Student: A phenylalanine sits on a helix of this Microbulbifer thioesterase, beside a strand whose backbone is open for pairing. How does the starting minibinder meet that site?

Target: MSEAPRNLLHQETLAVRWGDMDAFGHINNATYFTYFEQCRCSWLASIYSSGALSSNQGGGPVLLNASANFHLPLVFPASITVSMYGGIPGRSSFNSYYEIRDKDNTDKLYTTGEAKIVWVGQQAGKSMPIPDDIRALLPTA

Starting binder: SRALLHGAINRVMAEHRATGEAVTEIVRLPDDDDDDDDDDDDDNTIRVTASRVPDDDGRPVYRVVIPFSRGFF

Structure prediction before any mutation:
Amino acid sequence: MSEAPRNLLHQETLAVRWGDMDAFGHINNATYFTYFEQCRCSWLASIYSSGALSSNQGGGPVLLNASANFHLPLVFPASITVSMYGGIPGRSSFNSYYEIRDKDNTDKLYTTGEAKIVWVGQQAGKSMPIPDDIRALLPTA
Amino acid sequence: SRALLHGAINRVMAEHRATGEAVTEIVRLPDDDDDDDDDDDDDNTIRVTASRVPDDDGRPVYRVVIPFSRGFF
Repeated sequence: MSEAPRNLLHQETLAVRWGDMDAFGHINNATYFTYFEQCRCSWLASIYSSGALSSNQGGGPVLLNASANFHLPLVFPASITVSMYGGIPGRSSFNSYYEIRDKDNTDKLYTTGEAKIVWVGQQAGKSMPIPDDIRALLPTA
Repeated sequence: SRALLHGAINRVMAEHRATGEAVTEIVRLPDDDDDDDDDDDDDNTIRVTASRVPDDDGRPVYRVVIPFSRGFF
């Protein structure tokens, strides 16, 4: 059992900033989670032109967890591609997966990441089904 | 908030790199819900762990794991 299917949801390129580096001369480890977040938010914005997921429905996506594996250090200057994938969904959740690669040398994998995304409703603690628009983008079993 | 979490991620990684040991820091986030009774601190804590794990090629990689409480995106 080597892998479950994943669908590519979004890719985004960005230039790392000098101010993102820590005192050791590498991009702060916490900043990678910001790169994942940016990609995730850009993905949702590409689906919904008005931010229909934002607030007035009283519900939306949240993270249950996040993790990252740091394979190679990233240093300024560099341009990176952040890729977001989605796995087979449950009723209210799916696992998202991330890769951060050098824009010009795609064999250079800096970081992989994961985050479990759950849709929660207006009532606190209550999950809701993944919206149909989102479910249609995710793989089937 | 987000700044507390980022500080913890950076601290556990820095300590792990310096010592070679797995490092866990427990972070207590401010209560974002306003209305909770908030006598149960376990619901508002996040455990941030840095460690070294092997990848499929046998090369060590650094791993950070963060479970979240609700309401974070």

Tutor: The phenylalanine is target F33, and binder I9, V64 and I66 gather around it. The binder's third strand pairs with the target's backbone from L64 to F70, its first helix lies against target N29, A30 and E37, and its tail reaches target L63. Nothing here is measured: all structures and outcomes come from a prediction model.

Student: With that design as the current lead, how does binding shift, if at all, with H6S/R17Q/F73L?

Tutor: It is predicted to shift downward. In the lead, helix residue H6 rests on target A30, R17 grazes target D22 and N29, and the tail's F73 nestles among target R40, C41, L44, P61 and L63. Leucine may fill that space less well, but the variant has no reliable pose, and no single substitution can be blamed.

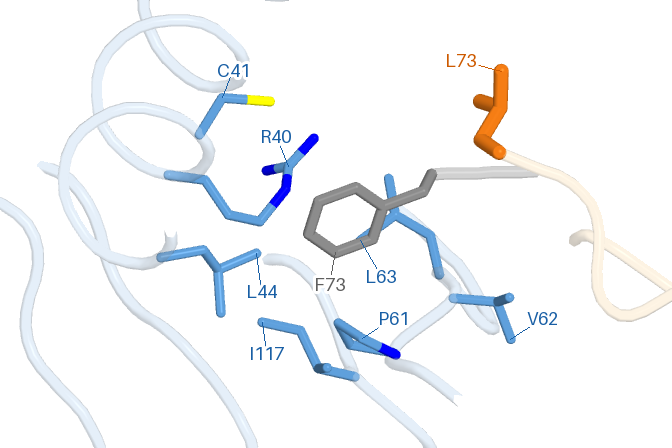
F73L near target R40, L44, P61 and L63, with the old side chain gray, the new one orange and target residues blue. These views use one predicted model apiece and draw its polar contacts as dashes; the text follows the consensus of the predictions, so the two can differ.

Student: Imagine a version differing from the current lead only by D37A. How would its affinity compare?

Tutor: Predicted affinity is roughly unchanged. This binder loop position makes no lasting target contact as aspartate or alanine, so its charge seems to matter little. The starting design stays.

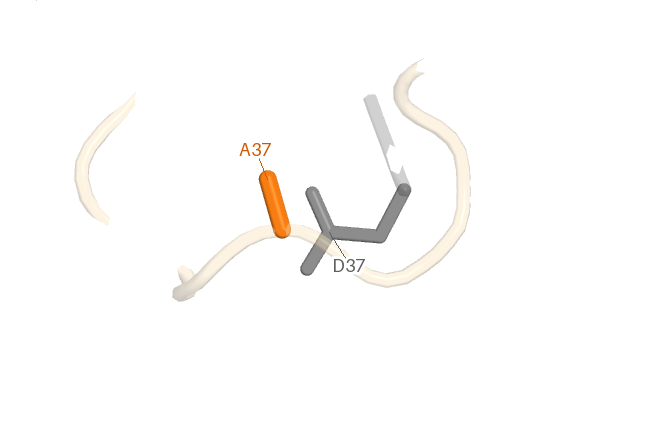
D37A, with no target residue near enough to draw.

Student: Is the binder worse after D34G/F72W/F73Q?

Tutor: No, it is predicted to bind better, and all three substitutions enter the current lead. W72 keeps the backbone hydrogen bond to target L63 and now also lies against that residue. Q73 gives up the phenylalanine's contacts and leans on target V62, while loop position 34 stays clear of the target. The broader tryptophan ring may help by covering the leucine, though this step doesn't separate the changes.

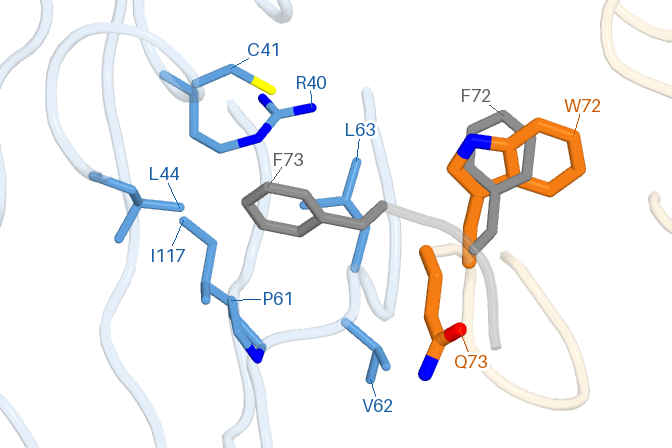
F72W and F73Q with target residues including P61, V62 and L63.

Student: Is binding preserved with R2P?

Tutor: No, the model has it greatly reduced and cannot place the binder with confidence. R2, at the start of the first helix, forms a salt bridge with target E37. Proline has no positive charge to offer that glutamate, and it also constrains the backbone. Either could contribute.

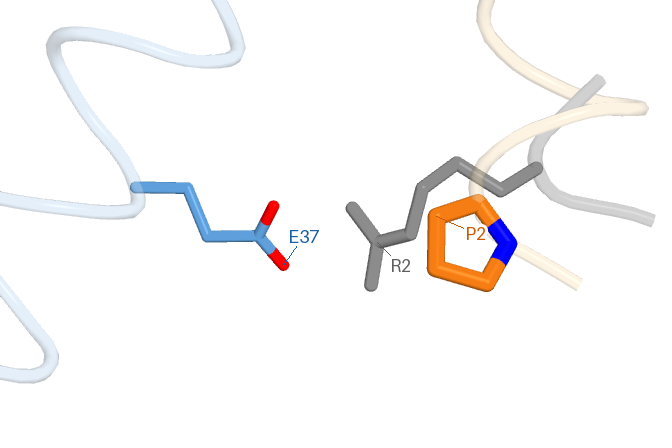
R2P beside target E37.

Student: I need a binder at least as good as the current lead. Does N10G clear that bar?

Tutor: No, it is predicted to fall short. From the binder's helix, N10 touches target N28 and hydrogen-bonds to it and to the backbone of N29 and A30. Glycine holds none of these contacts. The amide probably suits this polar patch, and glycine may loosen the helix too.

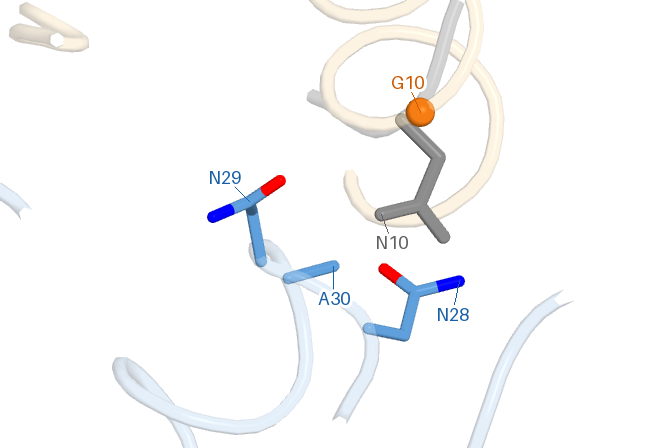
N10G with target N28, N29 and A30.

Student: I'm thinking about N10T/I66L/F68Y. Worth it?

Tutor: Probably not; binding is predicted to fall sharply. This step alters the hydrogen-bonding N10 and two strand residues: I66, against target F33, and F68, across target L63, L64 and N65. No dependable pose emerges, so the new contacts are unknown, as is each substitution's share of the loss.

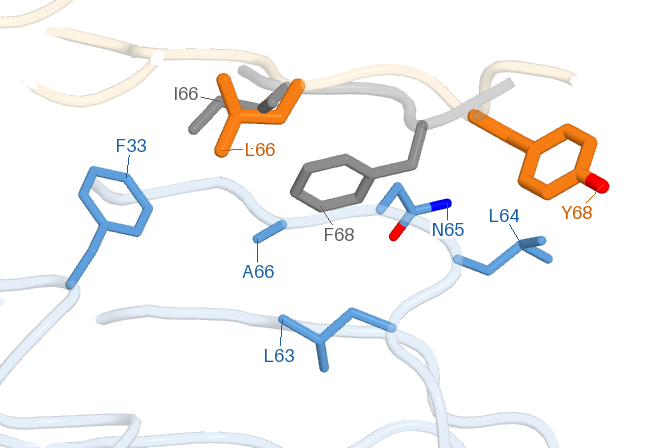
I66L and F68Y with target F33 and L63 through A66.

Student: Which way does binding move, if at all, with R17H/V64E?

Tutor: Far downward, in the prediction. In the lead, binder R17 hydrogen-bonds to target N29, while V64 pairs with the backbone of target A68 and sits against F33 and F70. Burying a carboxylate between those rings would probably be costly. That remains an inference, since R17 changes too and the variant's placement is uncertain.

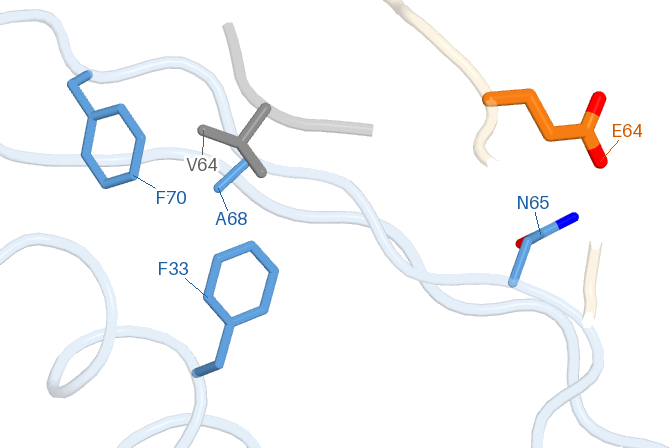
V64E laid onto the earlier design's pose, near target F33, A68 and F70.

Student: Suppose the only difference is W72M. How does affinity compare?

Tutor: Computed affinity is much lower than the lead's. Binder W72 both covers target L63 and bonds to its backbone, and with methionine the model finds no convincing arrangement. Methionine could form the same backbone bond, which suggests that the broad, rigid ring supplies something a flexible nonpolar chain doesn't.

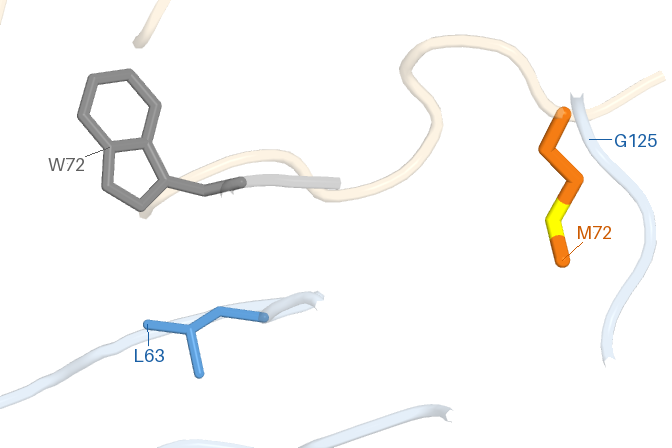
W72M laid onto the earlier design's pose, with target L63 and G125.

Student: Does H16T make it a worse binder?

Tutor: No, it is predicted to bind far better, so T16 joins the current lead. Neither histidine nor threonine at this helix position steadily touches the target. Elsewhere, binder R59 gains contact with target L72, and binder Y62 stops packing against target F70. These changes don't explain so large a gain.

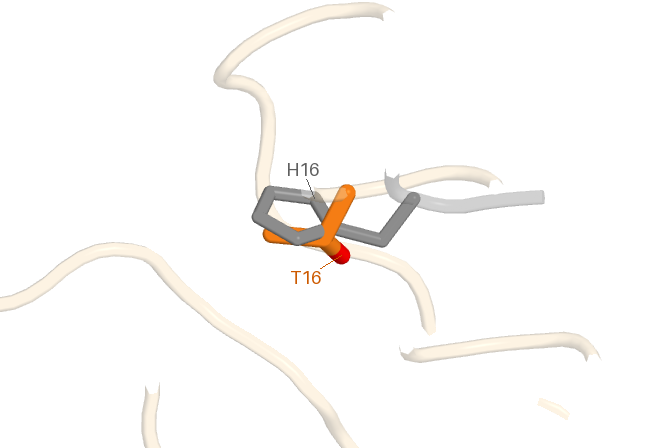
H16T, with no target residue within drawing range.

Student: Does binding hold up with I66V?

Tutor: No, a large reduction is predicted. Valine keeps the backbone hydrogen bond to target A66 but loses isoleucine's contact with F33. Both residues suit a strand, and valine is just one carbon smaller, so reaching that ring appears to matter a great deal.

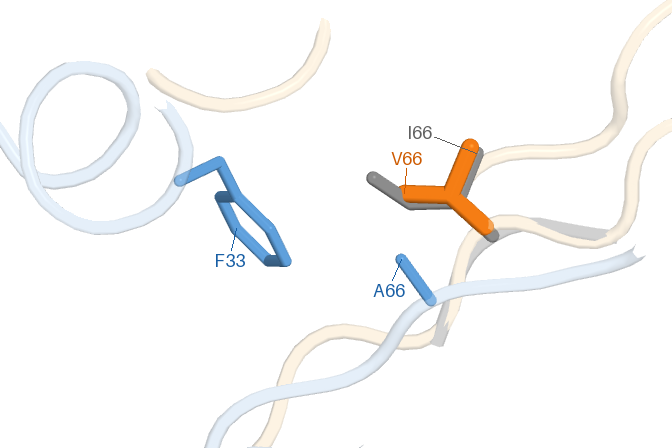
I66V with target F33 and A66.

Student: Does W72P at least match the current lead?

Tutor: No, modelled binding falls short. Proline meets target S127 instead of L63, losing both the packing and the backbone bond there. It has neither an aromatic ring nor a backbone NH, which may be why the tail lets go of L63.

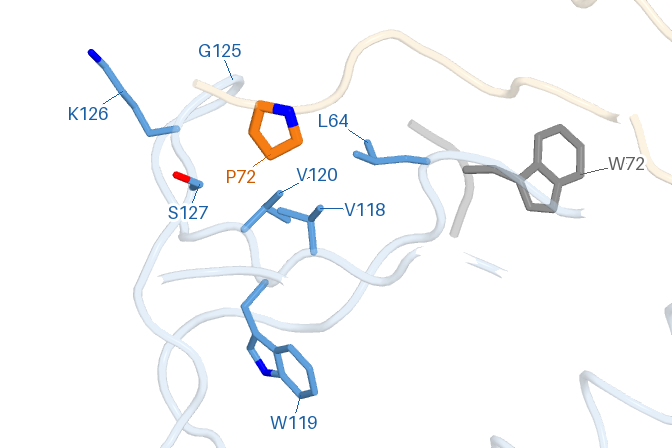
W72P, with the old binder laid onto the new pose, near target L64, W119 and S127.

Student: Would V61Y/Y62L/I66Y be worth making?

Tutor: Probably not; a steep drop in binding is expected. The binder's strand slips along the target's. Position 62 pairs with target A68 instead of F70, position 66 with L64 instead of A66, and position 61 trades target H71 for S67 while keeping N69. Binder L62 now meets target F33 and F70, and Y66 lies over L63 to N65. Binder R17 and R59 gain hydrogen bonds, but I9 loses target N29 and F33. Perhaps tyrosine is too bulky beside F33, though any of these substitutions could drive the slip.

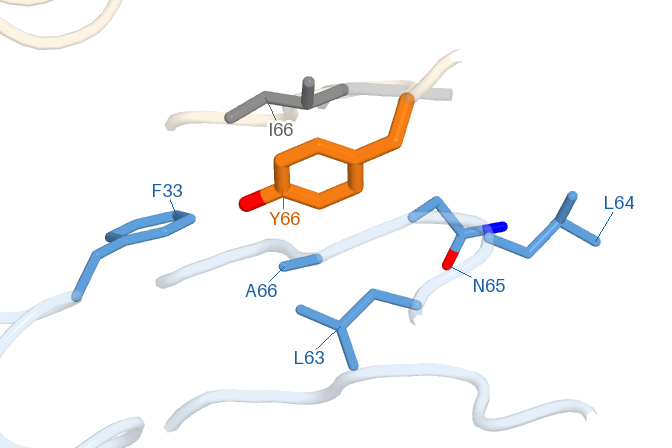
I66Y, with the old binder laid onto the new pose, near target F33 and L63 through A66.

Student: Can you tell me how binding shifts with D56A/P67I?

Tutor: It shifts upward in the model, and both substitutions pass into the current lead. Loop position 56 has no stable target contact, and position 67 only brushes target L64 and N65, before and after. Binder N10 even loses some contact with target N28 and N29, and R59 leaves target L72, so contacts don't account for the gain. Isoleucine may support the strand better than proline, but its effect isn't isolated.

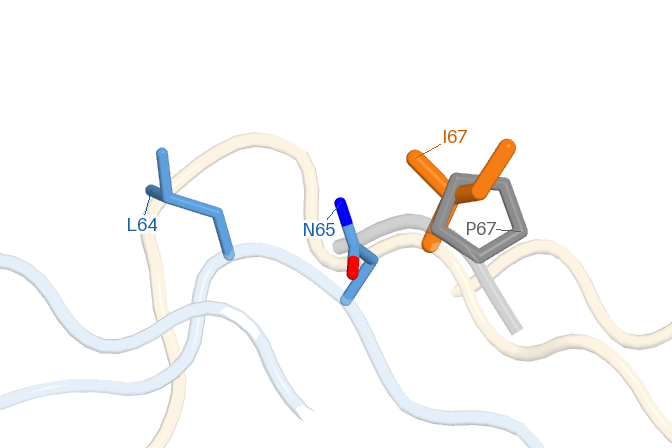
P67I beside target L64 and N65.

Student: Picture the current lead with only H6K changed. Where does its affinity stand?

Tutor: It is predicted to be comparable, and H6 stays. Lysine rests on target A30 as histidine does, although binder I9 loses touch with target N29. Lysine's carbon chain can apparently cover that small alanine about as well as a ring.

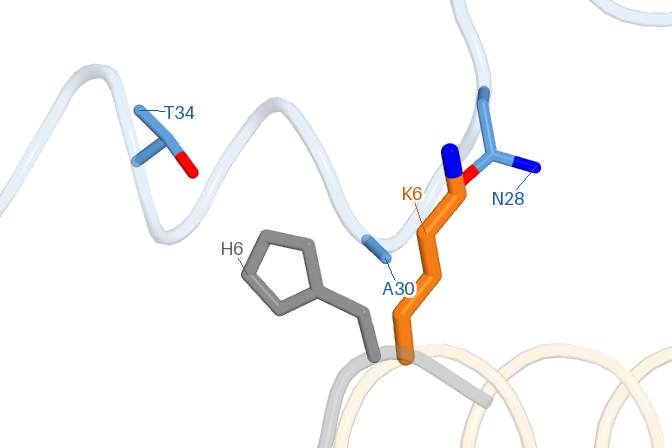
H6K with target N28, A30 and T34.

Student: Is R17H/I66F/I67Q a worse binder than the current lead?

Tutor: Yes, it is predicted to bind worse. H17 loses arginine's faint touch on target N29, and Q67 skims L64 and N65 as isoleucine does. F66 retains target F33 and the backbone bond to A66, and adds packing against A66. Elsewhere, binder V61 gains target N69 and I9 loses N29. The ring may fit awkwardly, or glutamine may favor the strand less; the contacts don't settle it.

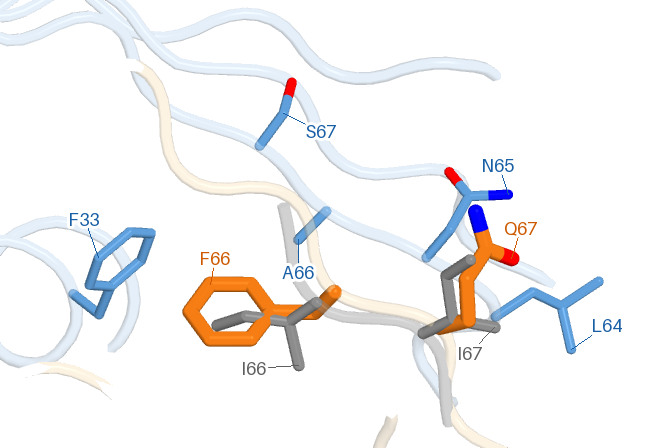
I66F and I67Q with target F33 and L64 through S67.

Student: Is binding retained with F68Y alone?

Tutor: Yes, it is essentially preserved in the prediction, and the lead keeps F68. Tyrosine covers target L63, L64 and N65 and keeps the backbone bond to L64, though binder I9, M13 and V61 shed some packing. The hydroxyl seems tolerated, hinting that the earlier loss with N10T/I66L/F68Y owes more to its other substitutions.

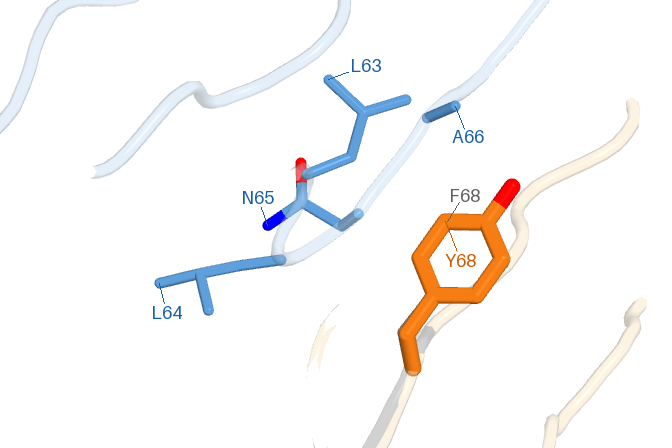
F68Y with target L63, L64, N65 and A66.

Student: If the bar is the current lead, does V64I clear it?

Tutor: Yes, it matches the lead's predicted binding without replacing it. Isoleucine still touches target F33 and F70 and pairs with A68, while binder I9 loses target N29 and V61 loses H71. There seems to be room for an extra carbon, but no reward.

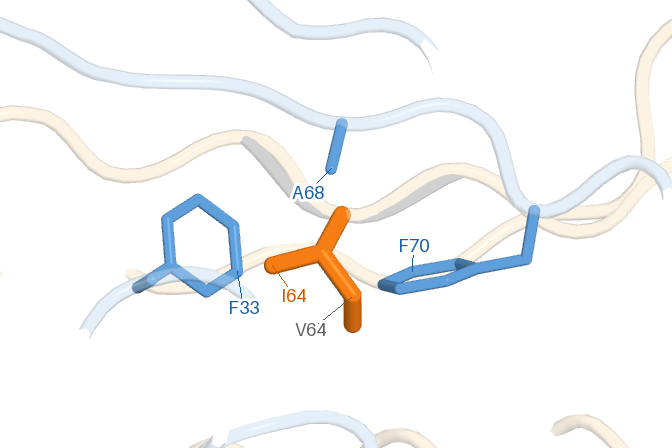
V64I with target F33, A68 and F70.

Student: What about R63M/F68L? Worth it?

Tutor: Probably not; computed binding falls a long way. On the binder's strand, M63 still touches target N69 but cannot make arginine's hydrogen bonds to S67 and N69. L68 keeps target L63 and L64, backbone bond included, but no longer reaches N65. Either loss, or both, could be responsible.

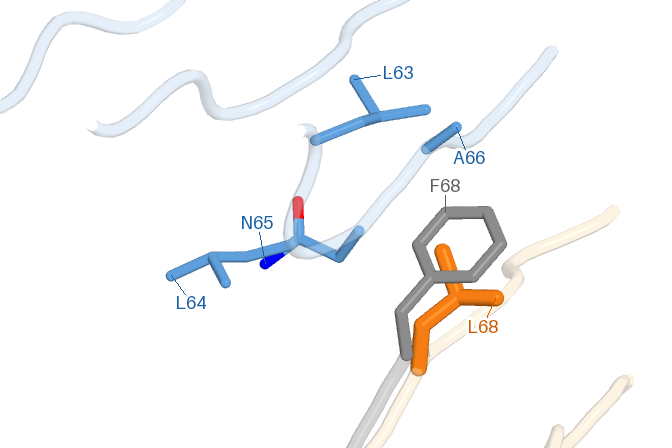
F68L beside target L63 through A66.

Student: Which design comes out best overall?

Tutor: The one carrying H16T/D34G/D56A/P67I/F72W/F73Q. It is predicted to bind far better than the start, with a confidently modelled interface.

Its sequence: SRALLHGAINRVMAETRATGEAVTEIVRLPDDDGDDDDDDDDDNTIRVTASRVPDADGRPVYRVVIIFSRGWQ

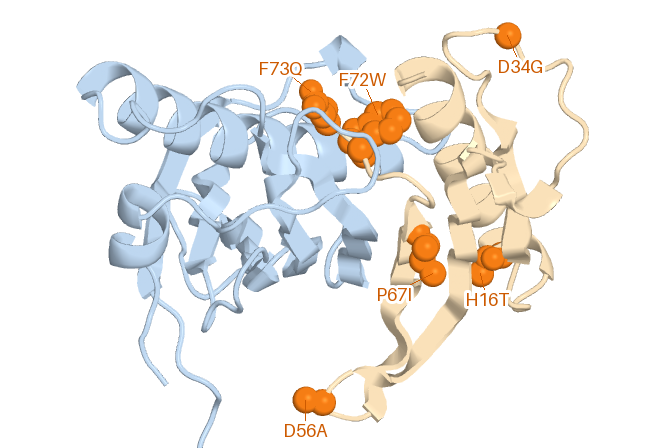
The whole final complex, with the target pale blue, the binder pale orange and side chains that differ from the start as orange spheres.

Student: So what does this target want from a binder?

Tutor: The predictions favor a strand paired in register with target L64, A66, A68 and F70, with nonpolar side chains around target F33. On the binder, that means valine or isoleucine at 64 and isoleucine at 66, followed by phenylalanine or tyrosine at 68 and tryptophan at 72 over target L63. Around that core they favor polar partners: R2 for target E37, N10 for N28, and possibly R63 for S67 and N69. They also favor T16 and the A56/I67 pair, for reasons the contacts don't reveal. They argue against proline at 2 or 72, methionine at 72, glycine at 10 and a shorter side chain at 66 and, less certainly, against a charge at 64 or an aromatic ring at 66.